# Reworking a nanobody against a Bhargavaea phage protein

Target, a phage protein from Bhargavaea: MNDDVLKKSETNETTYLGESRERIRRKLELLLETIPEGIEKAESGDTEYTAAYLSAIEKIIIAILEEEAIAFERLVTRQE

Starting binder, a nanobody, with both chains numbered sequentially: EVQLVESGGGLVQAGGSLRLSCVASGIIFNPFFLAWYRQPPGNERDWVATIIVSVAYYADSVKGRFTVSRDNAKNTLYLQMNSLEPEDTATYYCWDILRDIWGQGTLVTVSS

Computed backbone of the complex, before any changes:
Amino acid sequence: MNDDVLKKSETNETTYLGESRERIRRKLELLLETIPEGIEKAESGDTEYTAAYLSAIEKIIIAILEEEAIAFERLVTRQE
Amino acid sequence: EVQLVESGGGLVQAGGSLRLSCVASGIIFNPFFLAWYRQPPGNERDWVATIIVSVAYYADSVKGRFTVSRDNAKNTLYLQMNSLEPEDTATYYCWDILRDIWGQGTLVTVSS
């Protein structure tokens, strides 16, 4: 009885952390798909695109960092 | 809260075309960071296409056949799918990259 409740609780946190890592992986993989074109635009002197692209990357990286902070907070606050 | 709703799926014969729509509702819409994914039956979600800033990017499997576009006035992202093949059969999802929000999906079935 108590072991089943503990297993469900641990499973819920493991599932959250796994989903959090998957969300981060997906963002990183998408960024990787766009980098070759970003390089090509920078080399061709398209400064307007390059600046906007770097700004977009920054926002996505901030979203990743916020995800990491939330995941860490859940681990720390789960203490008993 | 932002919500994404896909539509336009259906049954189509190989070689045919479909146009999918993803309508964003809620307070904030950011079409610069939206992506299309698809999930074939019994498989994982695979990336299809995205727009970053003003440039569209495509998976190799759909390049030249699919076109992603947006209409900011309607808060809508489109996926024009041409020359459809049976292997394009999947549930198609719209994804907000920054907010990590998915739509409910729209089923596309391509018969041979």
């Amino acid at each position: 009885m108590n072991d089943d409740v503990l297993k469900k609780s641990e499973t819920n946190e493991t599932t959250y952390l796994g989903e959090s890592r998957e969300r981060i992986r997906r963002k990183l993989e998408l960024l990787l798909e766009t980098i070759p074109e970003g390089i090509e635009k920078a080399e061709s002197g398209d400064t307007e695109y390059t600046a906007a692209y770097l700004s977009a990357i920054e926002k996505i990286i901030i979203a990743i960092l916020e995800e990491e902070a939330i995941a860490f907070e859940r681990l720390v606050t789960r203490q008993e | 809260e932002v919500q994404l709703v896909e539509s336009g799926g259906g049954l189509v014969q190989a070689g045919g075309s479909l146009r999918l729509s993803c309508v964003a509702s809620g307070i904030i819409f950011n079409p610069f960071f939206l992506a299309w994914y698809r999930q074939p039956p019994g498989n994982e979600r695979d990336w299809v296409a995205t727009i970053i800033v003003s440039v569209a990017y495509y998976a190799d499997s759909v390049k030249g056949r699919f076109t992603v576009s947006r209409d900011n006035a309607k808060n809508t992202l489109y996926l024009q799918m041409n020359s459809l093949e049976p292997e394009d059969t999947a549930t198609y999802y719209c994804w907000d990259i920054l907010r990590d929000i998915w739509g409910q999906g729209t089923l596309v079935t391509v018969s041979s």

Every structure and every binding effect below is computed, judged from modelled interfaces rather than measured.

## 1. Phe33→Trp, Ile52→Tyr, Tyr57→His

Phe33, in CDR1, lies against the target's Ala56 and Lys59. In CDR2, Ile52 meets target Tyr53, while Tyr57 packs against Thr34 and Glu37 and hydrogen-bonds to Tyr49. Does swapping all three improve complementarity at the interface with the target?

Prediction: No, binding worsens by a wide margin, and the starting design remains the incumbent. The model gives no reliable placement for the new side chains. Extra bulk at 33 and 52 may fit poorly, but the three mutations can't be separated.

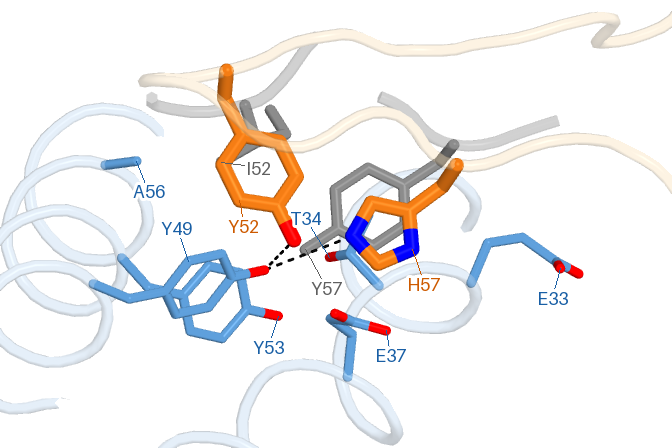
Close-up of Ile52→Tyr and Tyr57→His near target residues Thr34, Glu37, Tyr49 and Tyr53, with old side chains gray, new ones orange and the target blue. Only one of the repeated predictions is pictured each time, with dashes for its possible hydrogen bonds; the text follows the consensus of the predictions, so the two can differ.

## 2. Tyr57→Phe

This mutation takes only the hydroxyl from Tyr57, the CDR2 residue that packs on target Thr34 and Glu37 and hydrogen-bonds to Tyr49. Assume it were introduced. Is binding to the target predicted to drop?

Prediction: Yes, it drops, and the incumbent stays. The new pose is too uncertain to read contacts from. Phe can't replace the hydroxyl's hydrogen bond, which is a likely cost in this setting.

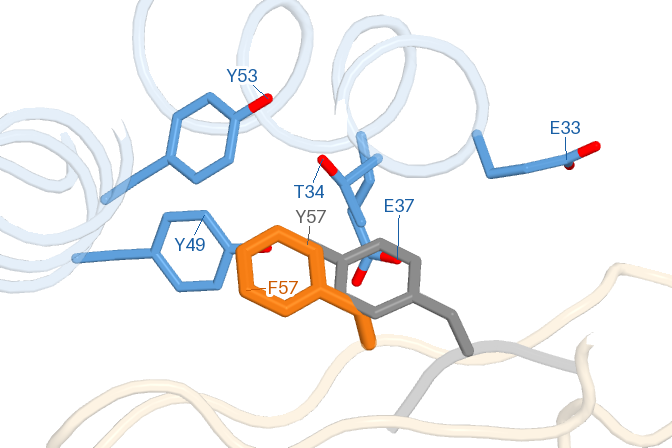
Close-up of Tyr57→Phe near target residues Thr34, Glu37 and Tyr49.

## 3. Val53→Tyr, Tyr57→Ser, Leu98→Asp

Val53 in CDR2 packs on the target's Tyr49 and Ala52. Tyr57 has the contacts just described, and Leu98 in CDR3 covers Lys59 and Ile60. I would like to ask, if you don't mind, whether this trio is bad news for the binding of the binder.

Prediction: Yes, it's bad news, and the incumbent holds. No dependable contacts emerge for the replacements. One plausible cost is putting a charged Asp beside greasy Ile60, though the blame can't be divided.

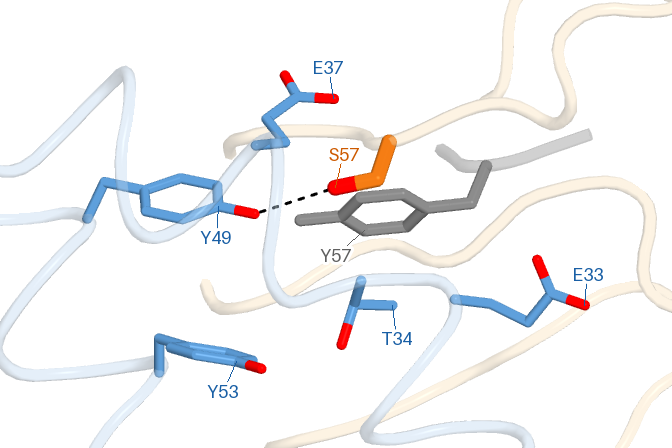
Close-up of Tyr57→Ser near target residues Thr34, Glu37 and Tyr49.

## 4. Ile52→Val

Ile52 sits in CDR2 against target Tyr53, and Val is the same kind of side chain, one carbon shorter. Where does the Ile52→Val variant land relative to the incumbent?

Prediction: Far below it, so Ile52 stays. The modelled position of Val52 isn't trustworthy enough to describe. Because this is a single mutation, the loss belongs to it; the smaller side chain probably fills the site less well.

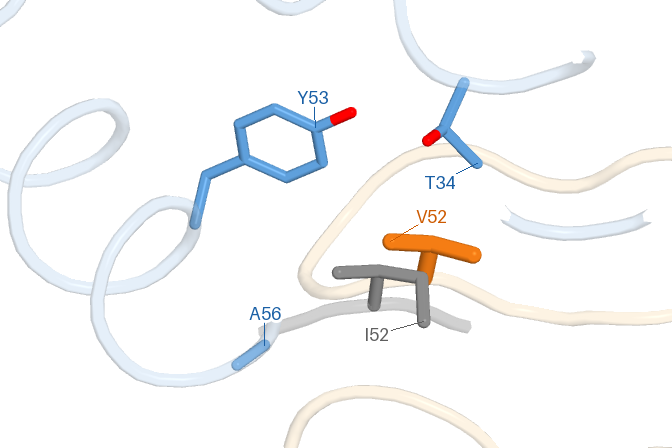
Close-up of Ile52→Val near target residues Thr34, Tyr53 and Ala56.

## 5. Val55→Leu

Val55, also in CDR2, rests on the target's Glu37 and Tyr49. Leu is slightly larger and equally greasy. Will the target be bound less tightly after this mutation?

Prediction: Yes, less tightly, and the incumbent is unchanged. Leu55 has no pose that can be relied on. The extra carbon may not be accommodated by the present surroundings, but the contacts don't settle it.

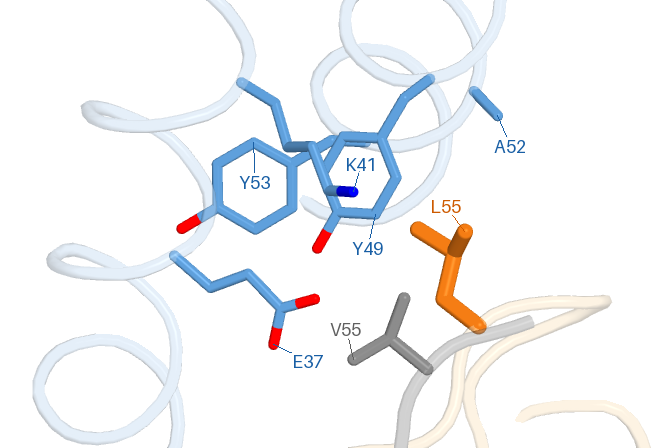
Close-up of Val55→Leu near target residues Glu37, Tyr49, Ala52 and Tyr53.

## 6. Phe33→Tyr, Ala56→Thr

Phe33 in CDR1 packs on target Ala56 and Lys59; the binder's own Ala56, in CDR2, has no steady contact with the target. Do these two mutations improve complementarity at the interface?

Prediction: No, binding worsens, and neither is carried forward. The model leaves both new side chains poorly resolved. Each mutation adds a hydroxyl, but nothing here shows which one matters, or why.

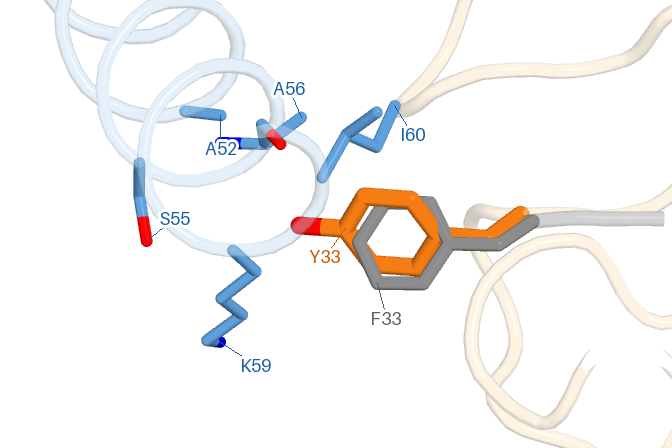
Close-up of Phe33→Tyr near target residues Ala56, Lys59 and Ile60.

## 7. Ser54→Thr, Leu98→Ser

Ser54 in CDR2 only grazes target Tyr49, whereas Leu98 in CDR3 packs on Lys59 and Ile60. Assume both mutations were introduced. Is binding predicted to drop?

Prediction: Yes, and steeply; the incumbent stays. No firm contacts can be assigned to Thr54 or Ser98. Small, polar Ser is a weak substitute for Leu against Ile60, which may explain much of the loss.

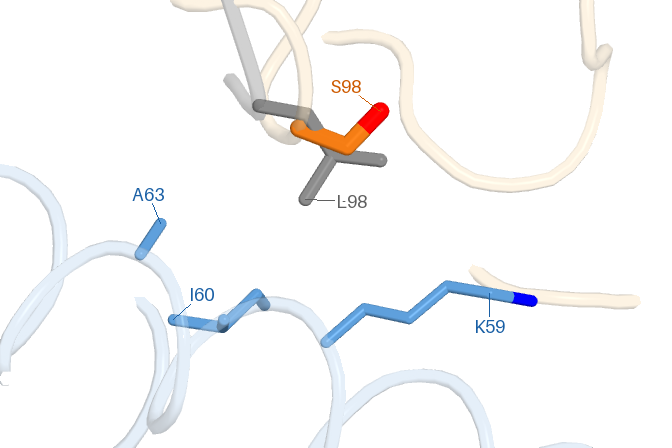
Close-up of Leu98→Ser near target residues Lys59, Ile60 and Ala63.

## 8. Phe33→Val, Val55→Trp, Ile97→Asp

Phe33 touches target Ala56 and Lys59, Val55 touches Glu37 and Tyr49, and Ile97 in CDR3 nestles against Leu30 and Ile60. Is this combination bad news for the binder?

Prediction: Yes, very bad news, and the incumbent survives. The altered interface can't be modelled with confidence. Asp97 would set a charge against two greasy target residues, a likely penalty, though the other changes may contribute.

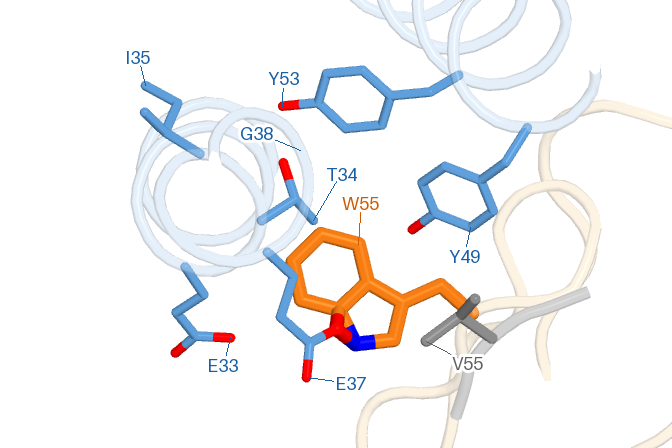
Close-up of Val55→Trp near target residues Thr34, Glu37, Tyr49 and Tyr53.

## 9. Val55→Asp, Tyr57→Phe

Val55 packs on the target's Glu37 and Tyr49; Tyr57 packs on Thr34 and Glu37 and hydrogen-bonds to Tyr49. Where does this double variant land relative to the incumbent?

Prediction: Below it, so both mutations are dropped. Here the contacts are legible: Asp55 forms a salt bridge with target Lys41 and a hydrogen bond to Tyr49, while Phe57 keeps its packing but loses its hydrogen bond. The new polar contacts apparently don't repay what is lost.

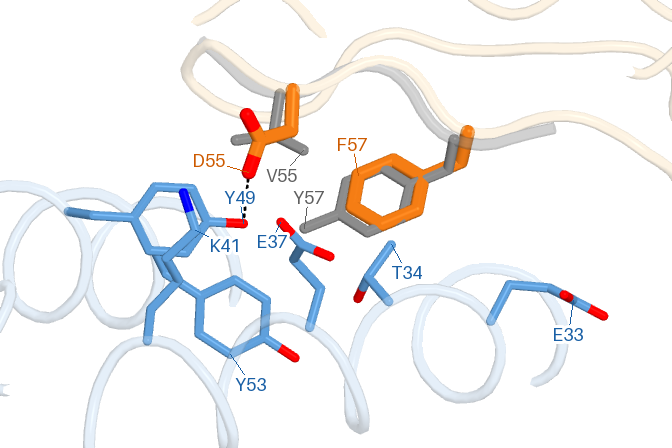
Close-up of Val55→Asp and Tyr57→Phe near target residues Glu37, Lys41 and Tyr49.

## 10. Phe33→Tyr, Asp100→Ser

Phe33 packs on target Ala56 and Lys59. Asp100, in CDR3, packs on Arg23 and pairs with Lys27, but also sits near like-charged Glu67. Will the target be bound less tightly after these mutations?

Prediction: No, more tightly, and this variant becomes the incumbent, carrying Tyr33 and Ser100. Tyr33 keeps both old contacts, while Ser100 still packs on Arg23 and hydrogen-bonds to Lys27. Relief from Glu67 may help, but the gain can't be assigned to either mutation.

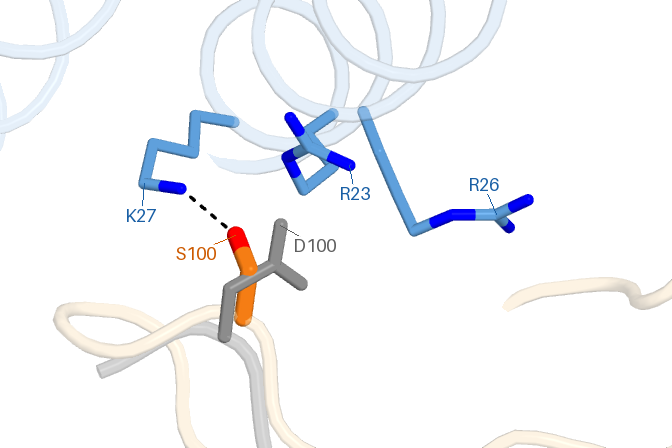
Close-up of Asp100→Ser near target residues Arg23, Arg26 and Lys27.

## 11. Val53→Ile, Leu98→Tyr

Val53 packs on target Tyr49 and Ala52, and Leu98 on Lys59 and Ile60. Does enlarging both side chains improve complementarity?

Prediction: No, binding worsens sharply, and the incumbent stays. Neither new residue has a pose worth interpreting. Added bulk could be hard to fit at either position, and the pair leaves the cause open.

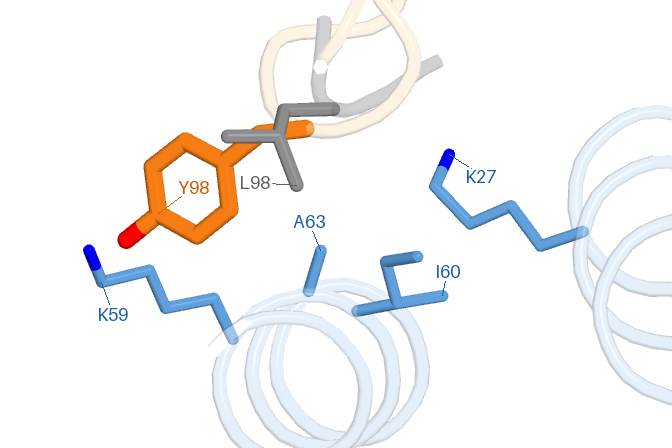
Close-up of Leu98→Tyr near target residues Lys59, Ile60 and Ala63.

## 12. Ile52→Leu, Val55→Leu, Ser100→Asp

In the incumbent, Ile52 leans on target Thr34, Val55 on Glu37 and Tyr49, and Ser100 on Arg23 with a hydrogen bond to Lys27. Assume all three mutations were introduced. Is binding predicted to drop?

Prediction: No, it's predicted to rise, and all three are carried forward. Leu52 now reaches target Ala56 and Ile60, Leu55 meets Tyr49, Ala52 and Tyr53, and Asp100 restores the salt bridge with Lys27. Some contacts from Pro31, Tyr37 and Trp47 disappear. Better greasy packing in CDR2 is a reasonable explanation, not an isolated one.

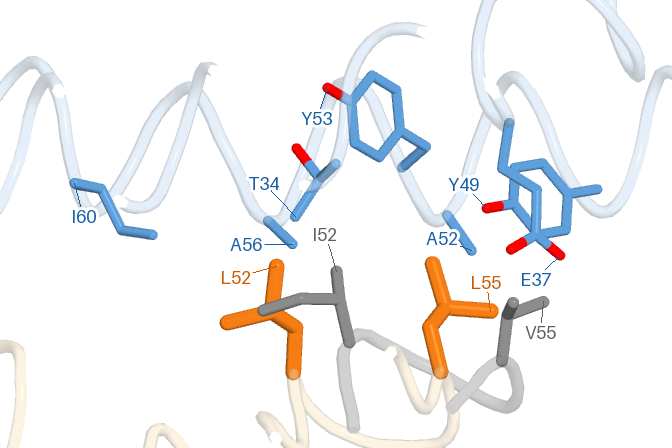
Close-up of Ile52→Leu and Val55→Leu near target residues Tyr49, Ala52, Tyr53, Ala56 and Ile60.

## 13. Tyr33→Val, Tyr57→Ser, Ile97→Phe

Tyr33 now packs on target Ala56, Lys59 and Ile60. Tyr57 packs on Thr34, Glu37 and Tyr53 and hydrogen-bonds to Tyr49, while Ile97 covers Leu30 and Ile60. Is this trio bad news for binding?

Prediction: Yes, seriously bad news, and the incumbent stays. The replacements' contacts can't be trusted. Two aromatic side chains shrink at once, probably giving up contact area, but Phe97 may matter too.

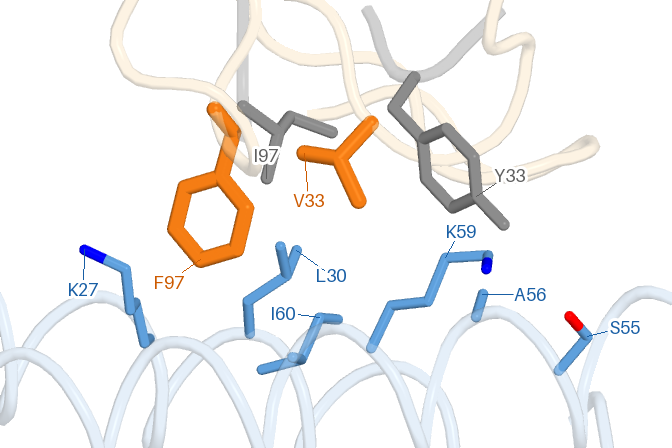
Close-up of Tyr33→Val and Ile97→Phe near target residues Leu30, Ala56, Lys59 and Ile60.

## 14. Ile28→Gly, Phe29→Ala, Ala56→Thr

Ile28 and Phe29, in CDR1, make no steady contact with the target, and the binder's Ala56 merely brushes Glu37. Where does this variant land relative to the incumbent?

Prediction: About on par, so the incumbent is kept. The three positions contact the target as little as before, though Tyr33 loses its touch on Ile60. Residues this peripheral probably have little direct influence.

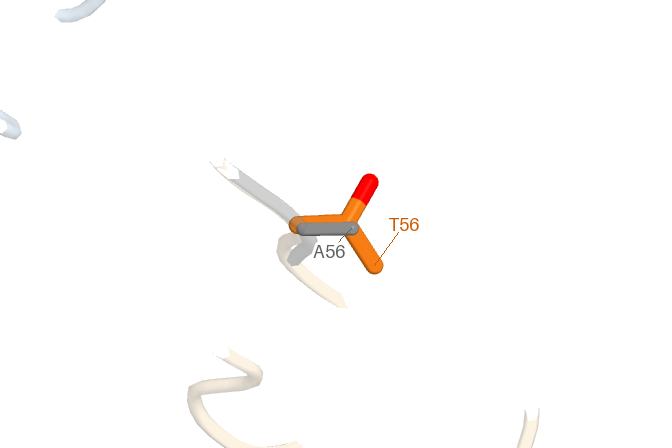
Close-up of Ala56→Thr, with no target residue close enough to be drawn.

## 15. Tyr57→Phe

This mutation returns in a changed setting, beside Leu52 and Leu55. Tyr57 packs on target Thr34, Glu37 and Tyr53 and hydrogen-bonds to Tyr49. Will the target be bound less tightly?

Prediction: No, more tightly, and Phe57 joins the incumbent. All the packing remains; only the hydrogen bond goes. In these greasier surroundings the hydroxyl may no longer earn its place, whereas removing it from the starting design was unfavorable.

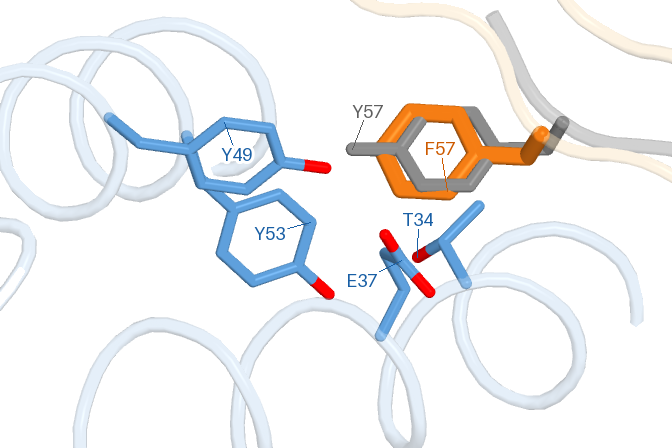
Close-up of Tyr57→Phe near target residues Thr34, Glu37, Tyr49 and Tyr53.

## 16. Tyr33→Arg

Tyr33 packs on the target's Ala56, Lys59 and Ile60. Does a long, positively charged side chain improve complementarity here?

Prediction: No, binding worsens greatly, and Tyr33 stays. Arg33 retains only Lys59, whose matching charge should repel it, and loses Ala56 and Ile60.

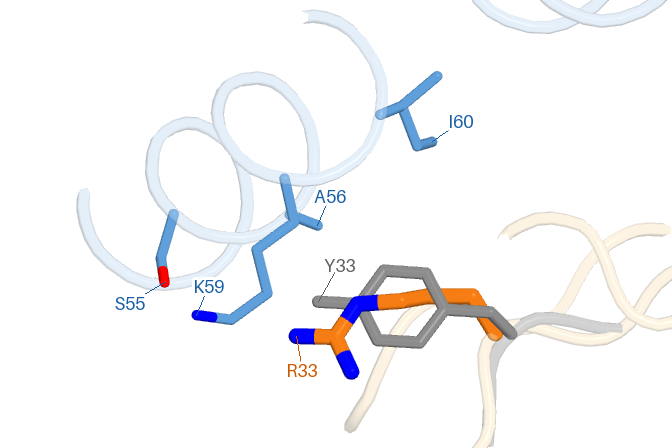
Close-up of Tyr33→Arg near target residues Ala56, Lys59 and Ile60.

## The final design

The best design is the variant from trial 15: EVQLVESGGGLVQAGGSLRLSCVASGIIFNPFYLAWYRQPPGNERDWVATILVSLAFYADSVKGRFTVSRDNAKNTLYLQMNSLEPEDTATYYCWDILRDIWGQGTLVTVSS

It differs from the start by Phe33→Tyr, Ile52→Leu, Val55→Leu and Tyr57→Phe; position 100 is Asp again. It is predicted to bind far better than the starting design, through a confidently modelled interface.

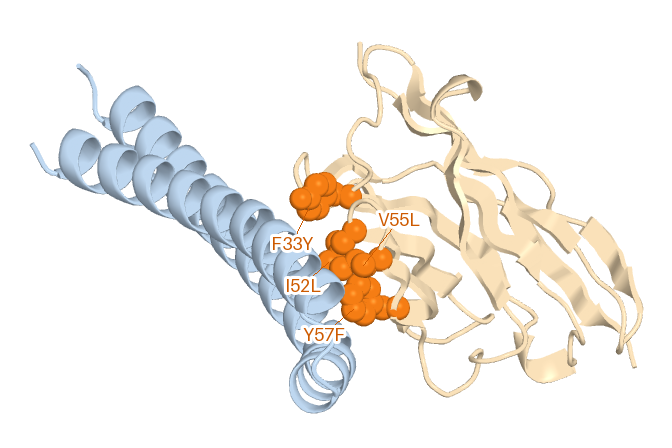
The whole final complex, with the target pale blue, the binder pale orange and the side chains that differ from the start as orange spheres.

## What this target wants from a binder

The predictions favor a greasy, well-fitted center with charge at its edge. In CDR2, positions 52, 55 and 57 carry much of the interface, facing target Tyr49, Ala52, Tyr53, Ala56 and Ile60. Leu, Leu and Phe work there as a set; Val55→Leu and Tyr57→Phe each looked unfavorable alone in the starting design, so context matters. Shortening Ile52 to Val is clearly disfavored.

Position 33 favors an aromatic residue of the right size: Tyr serves well in the final design, Arg does not, and Trp and Val appeared only in losing combinations. In CDR3, Ile97 and Leu98 are best left greasy, since every replacement tried came in a losing group. Val53 is also best kept, on similarly shared evidence.

Near target Arg23, Arg26 and Lys27, position 100 suits Asp, with Ser a workable alternative; neither was tested alone. Avoid positive charge beside Lys59, and expect little from binder positions 28, 29 and 56.